Nanobody design against a transposase IS200-like domain-containing protein

The target was a transposase IS200-like domain-containing protein from Lentisphaerota.

Target sequence: MPDWPHSPVHRLSERGAYMVTSGTYHRELLLNSHRKLTFFQDCLFDISKEFGWNLQAWAVMGNHFHFIASSPENPGNLRTFISKLHTLTSKKFNEMDNSQGRRVWYQYYDSHITYPQSYFARLKYVHNNPAHHGIVPVSEEYDWCSAAWFKRTSDKSFAGTVESFKTDNLNVYDDF

Starting nanobody, numbered sequentially along the chain: EVQLVESGGGLVQAGGSLRLSCVASGITYGLDFVAWYRQPPGNERDWVATILFDRTGYADSVKGRFTVSRDNAKNTLYLQMNSLEPEDTATYYCWDGFLNIWGQGTLVTVSS

Co-folded model of the target and the binder:
């Protein structure tokens, strides 16, 4: 029998806060309706809960998304979580567009957030993402971002802490 | 029901030390995102220190003088405050960032 070279299994072994970014294939603006954006966001909420990931922030754009979440005890299921999210949303979007077999998602990137200051800066980054991309003048006006939820539900002191951090030097993939 | 209760505040002379405690009851997943804030008289709450899983961060005004720590067996968050200055006078609060709940606060007064 020939030996197959095994691709390394990506294993996340550290509990922690993680930032995840993913984009559509060729950066196509495939999430181009309220129905698609809402379907994606609902899937994100349901699947993250299913896999034990607690969402801290999210932004769902026409061709990419970002989220920050705290991991379950064993974060090694992140790959399965994202695969399910991609699969279910791909099937739905292709059904809606009558484009069966179309590749919707390209890949995802994850970052383990190891410092509290980086966590604050990344929360700010995610919440500013709709305004950063020029979709809305303020991110709180965008229904598929956690910015409005954060403003409504977070204590003012914590929100002030998050706002005080700069986002200039973050290593976040956002070439969309 | 989760509750946070701070203790250890009091009156101390400048240059002195205090250790604050925050006992968390009813927490089921540990003290993984917890912080100290302080509210000086007549001001808003200011961030002091955070534990995020196994890492810590400090506000610049307290770095090198304050140490945040925890004991998960006792569900207790600590703030060791050394080289206290009158500007450290405040009500100190603990906060759980995942639950977004606050303790009731403990008053620290640093006299000249």
């Amino acid at each position: 029998m020939p030996d197959w070279p095994h691709s390394p299994v990506h294993r996340l072994s550290e509990r922690g806060a993680y930032m995840v970014t993913s984009g559509t294939y060729h950066r196509e603006l495939l999430l181009n309706s309220h129905r698609k954006l809402t379907f994606f966001q609902d899937c994100l909420f349901d699947i993250s809960k299913e896999f034990g990931w607690n969402l801290q922030a999210w932004a769902v754009m026409g061709n990419h998304f970002h989220f920050i979440a705290s991991s379950p005890e064993n974060p090694g299921n992140l790959r399965t979580f994202i695969s399910k999210l991609h699969t279910l949303t791909s099937k739905k979007f292709n059904e809606m567009d009558n484009s069966q077999g179309r590749r919707v998602w390209y890949q995802y990137y994850d970052s383990h957030i190891t410092y509290p200051q980086s966590y604050f800066a990344r929360l700010k980054y995610v919440h500013n993402n709709p305004a950063h991309h020029g979709i809305v003048p303020v991110s709180e006006e965008y229904d598929w971002c956690s910015a409005a939820w954060f403003k409504r539900t977070s204590d003012k002191s914590f929100a002030g802490t998050v706002e005080s951090f700069k986002t200039d030097n973050l290593n976040v993939y956002d070439d969309f | 029901e989760v509750q946070l209760v701070e203790s250890g505040g009091g009156l101390v002379q400048a240059g002195g030390s205090l250790r604050l405690s925050c006992v968390a009851s009813g927490i089921t997943y540990g003290l993984d995102f917890v912080a100290w804030y302080r509210q000086p008289p007549g001001n808003e709450r200011d961030w002091v220190a955070t534990i995020l899983f196994d890492r810590t961060g400090y506000a610049d005004s307290v770095k090198g003088r304050f140490t945040v720590s925890r004991d998960n067996a006792k569900n207790t968050l600590y703030l060791q405050m050394n080289s206290l200055e009158p500007e450290d006078t405040a009500t100190y609060y603990c906060w759980d960032g995942f639950l977004n709940i606050w303790g009731q606060g403990t008053l620290v007064t640093v006299s000249s």

Every structure and binding outcome here came from computation, and nothing was measured.

Step 1. In the Y58R variant, the predicted interaction with the target was much weaker than in the starting design. The binder's Tyr58, in CDR2, had only grazed target Gln117. With arginine there, the complex could not be modelled reliably. A long, positively charged side chain may suit this edge of the interface poorly, although so light a contact did not explain so large a loss.

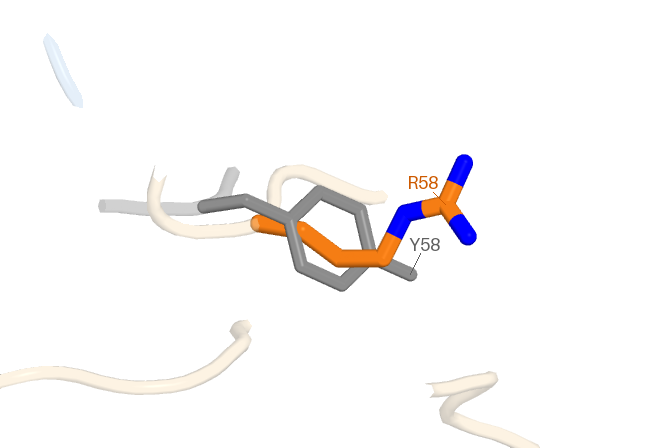
The Y58R site, with the old side chain in gray and the new one in orange; target residues, blue in the close-ups, are too distant to be drawn here. Dashes in these pictures mark polar contacts in a single prediction; only those that persist from model to model count as bonds in the text.

Step 2. Predicted binding after T56Y was far worse than that of the best design so far, still the starting sequence. Thr56, in the binder's CDR2, had lightly touched target Pro116, and the tyrosine variant had no dependable placement on the target. Aromatic rings often stack well on proline, but this position may have lacked room for one.

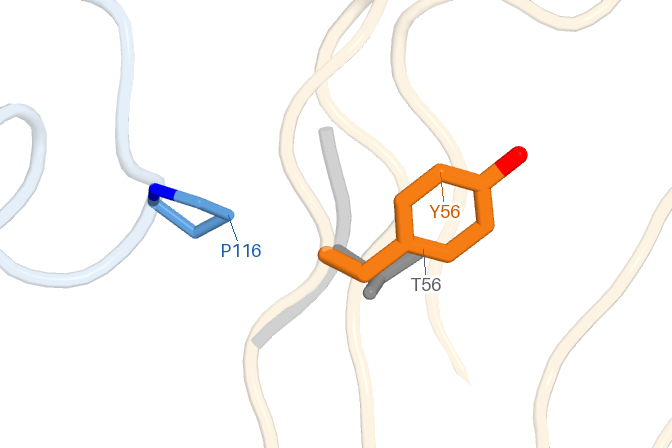
T56Y beside target Pro116, with the variant laid onto the earlier design's pose.

Step 3. The binder was changed by Y29S, and a large enhancement of predicted binding followed. Neither tyrosine nor serine at this CDR1 position made steady contact with the target, so the contacts did not explain the gain. The small polar side chain may have acted indirectly, through the shape of the loop. The variant became the best design so far, and Ser29 was carried forward.

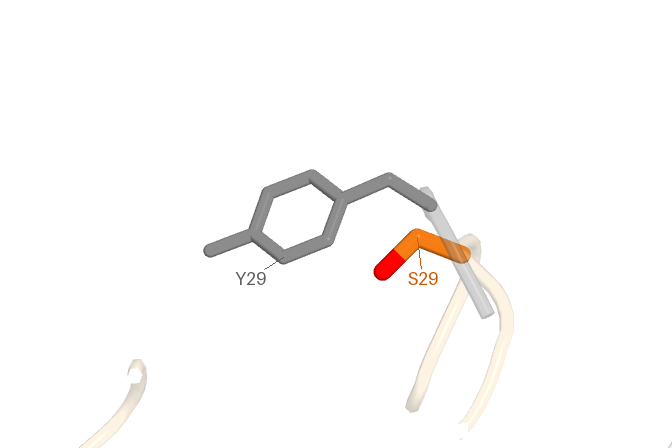
The Y29S site, with no target residue near enough to be drawn.

Step 4. With G57Q, predicted affinity for the target worsened. The binder's Gly57, in CDR2, had brushed target Pro116 and Gln117. Glutamine packed against Pro116 and hydrogen-bonded to the backbone of Gln117, but the binder's framework residue Trp47 stopped packing on Gln117. The new contacts apparently did not make up for disturbing an existing one, and glycine stayed.

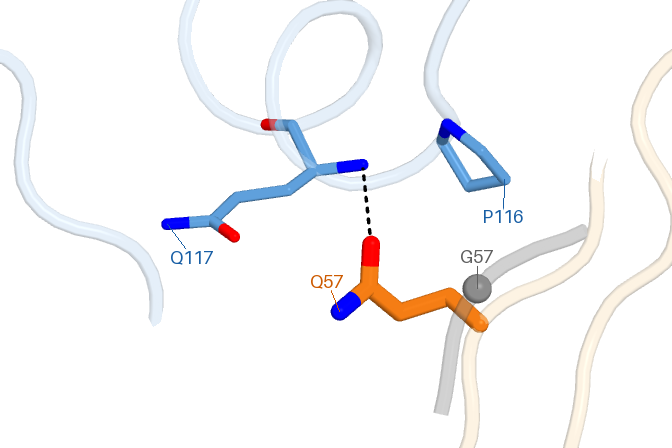
G57Q with target Pro116 and Gln117.

Step 5. The G57S mutant showed diminished binding in the prediction. Serine, like glutamine, packed on target Pro116 and formed a hydrogen bond with Gln117, and again the binder's Trp47 lost its packing on Gln117. The same trade with a much smaller residue suggested that even a short side chain shifted the fit here, or that the loop needed the backbone freedom of glycine.

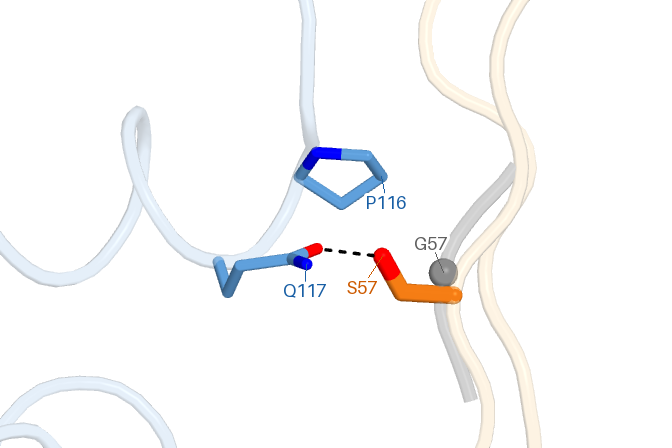
G57S with target Pro116 and Gln117.

Step 6. In the G57T variant, the modelled interaction was greatly weakened. Where the binder's glycine had sat lightly against target Pro116 and Gln117, threonine left no trustworthy model of the complex. Threonine branches next to the backbone, which would aggravate either crowding or loop strain. Gly57 was kept.

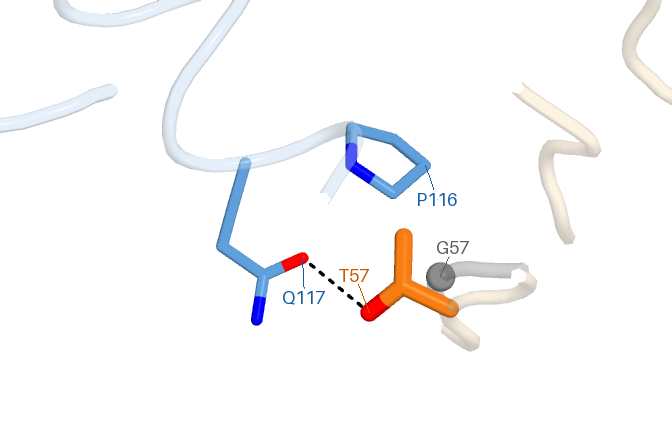
G57T with target Pro116 and Gln117.

Step 7. Predicted binding after L52E fell far below that of the best design so far. The binder's Leu52, in CDR2, had packed on Pro116 and Tyr119 in a target helix, and the glutamate variant could not be placed with confidence. A proline ring and an aromatic ring offer a largely nonpolar surface, where a carboxylate would probably shed water without finding a compensating charge.

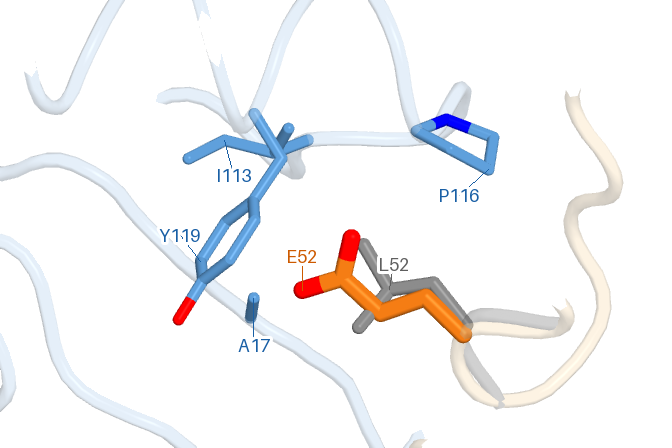
L52E, laid onto the earlier design's pose, with target Ala17, Ile113, Pro116 and Tyr119.

Step 8. The edit F98L brought an impairment of predicted binding. Phe98, in the binder's CDR3, had made light contact with target Gln56, Ser70 and Tyr119, whereas leucine reached only Gln56. Elsewhere, binder Thr50 lost its packing on target Phe120, and binder Asp54 came close to target Glu14, putting two negative charges together. The larger ring may have helped set how the nanobody sat on the target, and it was retained.

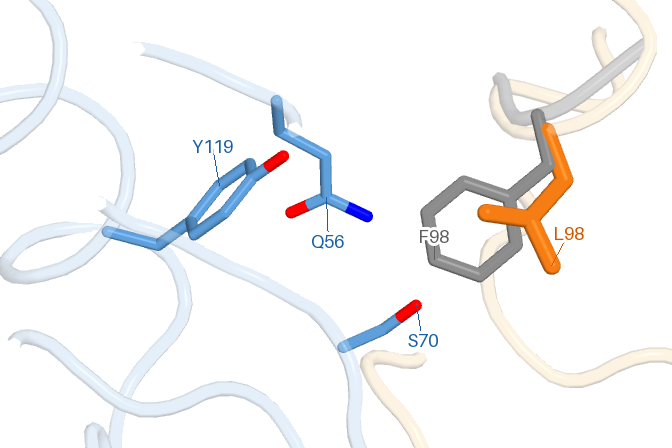
F98L with target Gln56, Ser70 and Tyr119.

Step 9. With G57R+F98V+N100E, predicted affinity worsened sharply. All three binder positions had made only light contacts: Gly57 with target Pro116 and Gln117, Phe98 with Gln56, Ser70 and Tyr119, and CDR3 residue Asn100 with Thr153, Ser154 and Asp155. The variant gave no reliable complex. Edits at 57 and 98 had already fared poorly alone, and Glu100 could have been repelled by target Asp155, but the loss could not be assigned to any one edit.

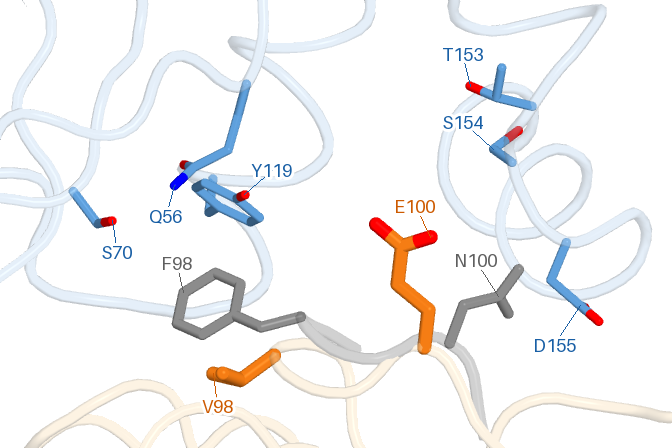
N100E and F98V, laid onto the earlier design's pose, with target Gln56, Ser70, Tyr119, Thr153, Ser154 and Asp155.

Step 10. The F33H+F53D+F98T mutant showed greatly diminished predicted binding. In the binder, Phe33 of CDR1 had packed on target Tyr119, Phe120 and Phe158, and Phe53 of CDR2 on Arg15, Gly16, Ala17 and Ser70. Phe98 had skimmed Gln56, Ser70 and Tyr119. With all three made polar, no dependable binding position emerged. Losing so much nonpolar surface at once was a plausible cause, though it did not show which rings mattered.

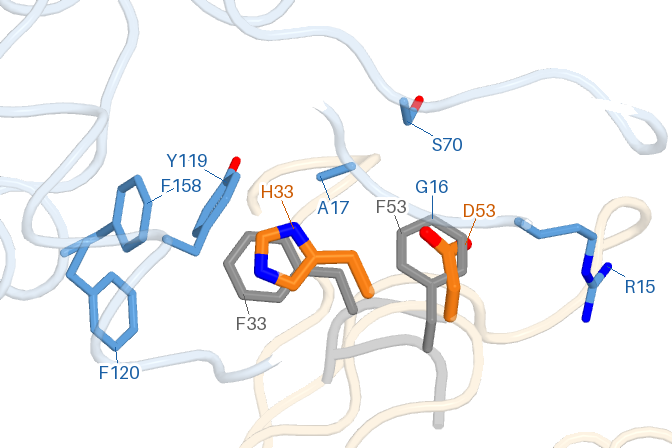
F53D and F33H with target Arg15, Gly16, Ala17, Ser70, Tyr119, Phe120 and Phe158.

Step 11. In the L52T variant, the predicted interaction was severely weakened. The binder's leucine had rested on target Pro116 and Tyr119, and with threonine the placement became uncertain. Threonine is uncharged, so charge could not be the whole problem at this position. Being shorter and more polar, it probably covered the two rings less well.

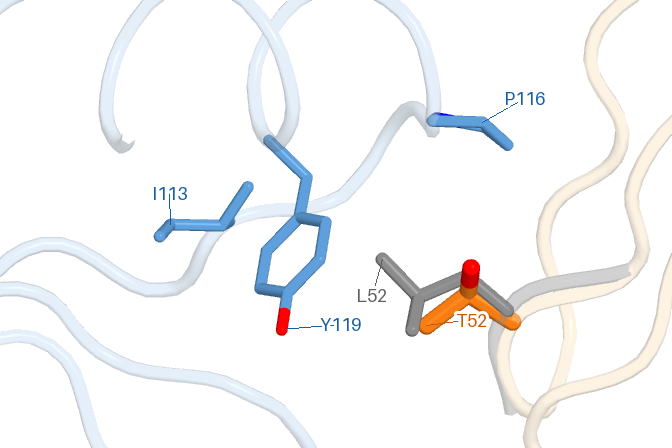
L52T, laid onto the earlier design's pose, with target Ile113, Pro116 and Tyr119.

Step 12. Predicted binding after N100S was worse than that of the best design so far. The binder's Asn100 had lightly touched the target loop at Thr153, Ser154 and Asp155, while serine kept no steady contact. The longer amide side chain seemed to provide useful reach toward this polar stretch, and asparagine stayed.

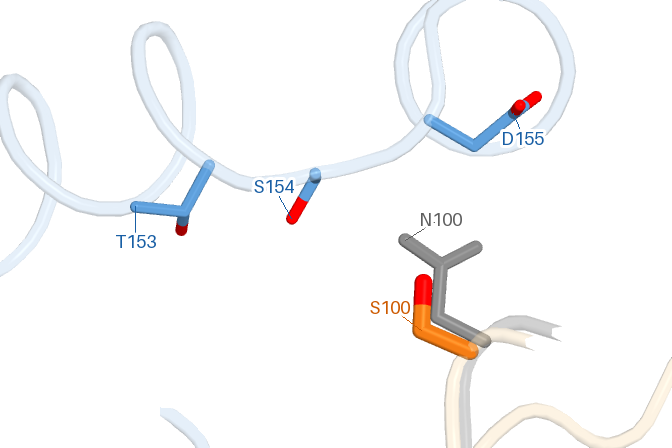
N100S with target Thr153, Ser154 and Asp155.

Step 13. The binder was changed by L52H, and a large impairment of predicted binding followed. Histidine still packed on target Pro116 and Tyr119, as leucine had, so a loss of contact partners did not account for the result. Taken with the glutamate and threonine variants, it suggested that this patch favored the nonpolar character and shape of leucine, which a flat, polar ring could not supply.

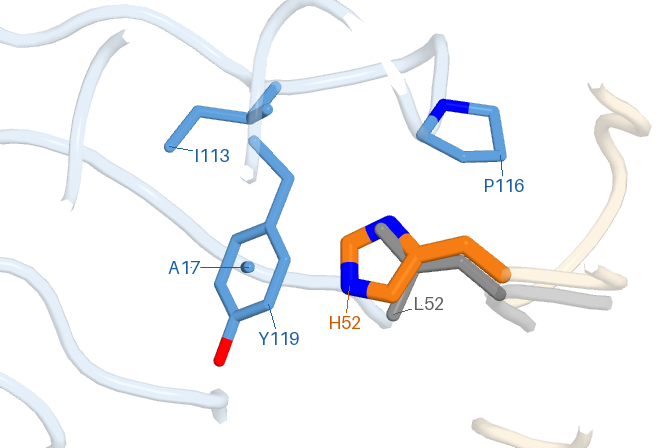
L52H with target Ala17, Ile113, Pro116 and Tyr119.

Step 14. With Y58T, predicted affinity improved. In the best design so far, the backbone of binder Tyr58 had hydrogen-bonded to target Gln117, whereas Thr58 only grazed that residue. The contacts therefore did not explain the gain. Set beside Y58R, the result suggested that the aromatic ring was dispensable and that a compact, neutral side chain suited the position better than a long, charged one. Thr58 joined Ser29 in the new best design so far.

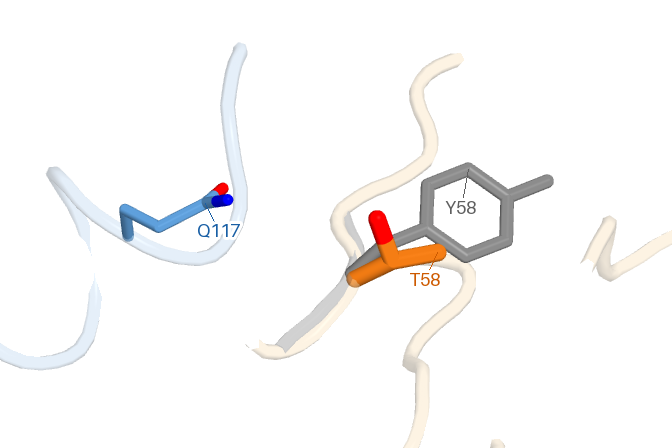
Y58T with target Gln117.

Step 15. The F53S mutant showed sharply diminished binding in the prediction. The binder's Phe53 had lain across target Arg15, Gly16 and Ala17, and with serine there was no credible model of the complex. Glycine and alanine leave a shallow surface that a broad ring can cover and a small polar group cannot. Unlike step 10, this edit isolated Phe53 and pointed to it as an anchor.

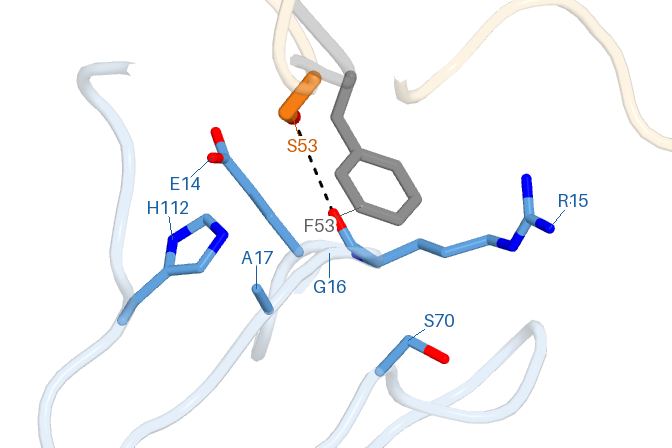
F53S with target Glu14, Arg15, Gly16, Ala17, Ser70 and His112.

Step 16. In the F53Y+R55I+G57N variant, the predicted interaction was much weaker. Within the binder's CDR2, Phe53 had packed on target Arg15, Gly16 and Ala17, Arg55 had packed on Thr114 and Tyr115, and Gly57 had just touched Pro116 and Gln117. The variant could not be positioned reliably. The added hydroxyl at 53, the loss of a long cationic side chain at 55 and the replacement of glycine at 57 could each have contributed, so the result did not rule out tyrosine alone.

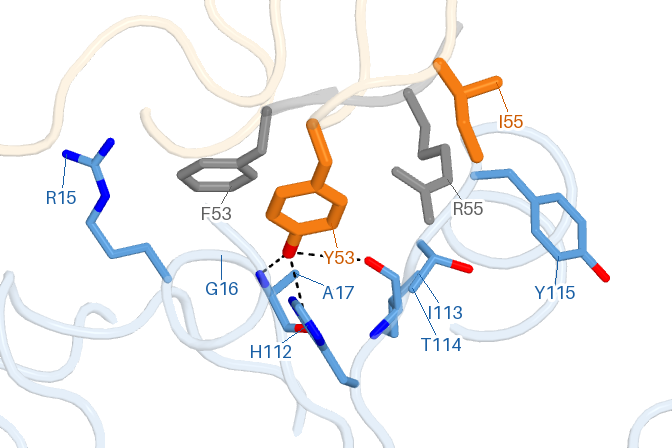
F53Y and R55I with target Arg15, Gly16, Ala17, His112, Ile113, Thr114 and Tyr115.

Step 17. Predicted binding after F33N+D54G+T56P was better than that of the best design so far. The binder's Phe33 had packed on target Tyr119, Phe120 and Phe158, whereas Asn33 only brushed Tyr119. Asp54, in CDR2, had sat near the like-charged target Glu14, and Gly54 made no steady contact. Thr56 had grazed target Tyr115, Pro116 and Gln117, while the proline replacing it grazed only Pro116. Elsewhere, binder Arg55 gained a salt bridge to target Glu14 but stopped packing on Tyr115. Binder Phe98 gained packing on target Ser70, and Thr50 lost its packing on Phe120. Removing the acid may have eased repulsion and let Arg55 pair with Glu14, and proline may have stiffened the loop, but none of the edits was tried alone. All three were carried forward.

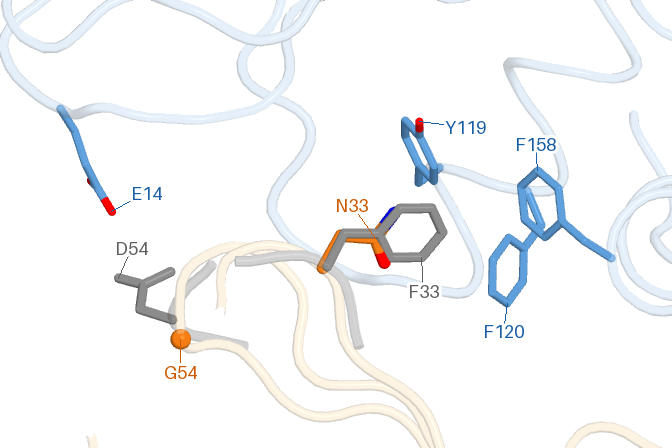
F33N and D54G with target Glu14, Tyr119, Phe120 and Phe158.

The overall best design was the one from step 17, carrying Y29S+F33N+D54G+T56P+Y58T. It was predicted to bind far better than the starting nanobody, and its interface was modelled with confidence.

Final sequence: EVQLVESGGGLVQAGGSLRLSCVASGITSGLDNVAWYRQPPGNERDWVATILFGRPGTADSVKGRFTVSRDNAKNTLYLQMNSLEPEDTATYYCWDGFLNIWGQGTLVTVSS

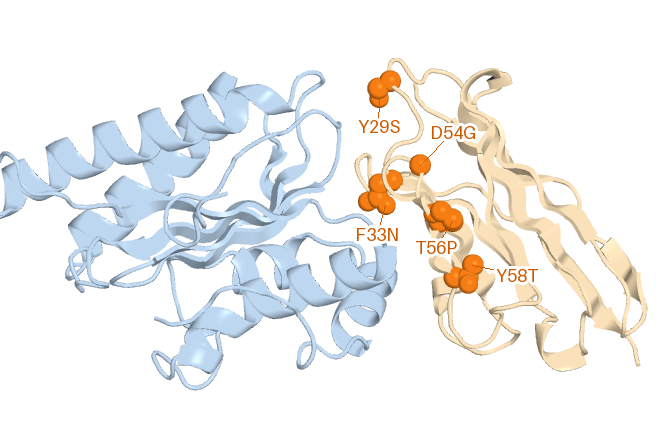
The final complex, with the target in pale blue, the binder in pale orange and the side chains that differ from the start as orange spheres.

Against this target, the predictions favored two nonpolar anchors in the binder's CDR2: leucine at 52 on target Pro116 and Tyr119, and phenylalanine at 53 over Arg15, Gly16, Ala17 and Ser70. In CDR3 they preferred phenylalanine to leucine at 98, against target Gln56 and Ser70, and asparagine to serine at 100. Charges were complementary in the final model, with binder Asp32 paired to target Arg15 and binder Arg55 to target Glu14.

Several aromatic residues of the binder carried the rest of the modelled interface, although no step tested them. Trp47 packed on target Gln117, Phe120, Thr161 and Phe165, and Trp95 on Asp155 and Phe158. Tyr37 and Trp102 both lay against target Ser157 and hydrogen-bonded to Thr161 and Asp155, respectively.

Around this core, the predictions favored small residues in the binder: serine at 29, glycine at 57 and threonine at 58, whose backbone hydrogen-bonded to target Gln117 in the final model. Asn33, Gly54 and Pro56 were supported only as a set. The predictions disfavored polar or charged replacements at 52, serine at 53, tyrosine at 56, arginine at 58 and every side chain tried at 57, even those that added a hydrogen bond. More tentatively, they argued against placing an acidic binder residue beside target Glu14.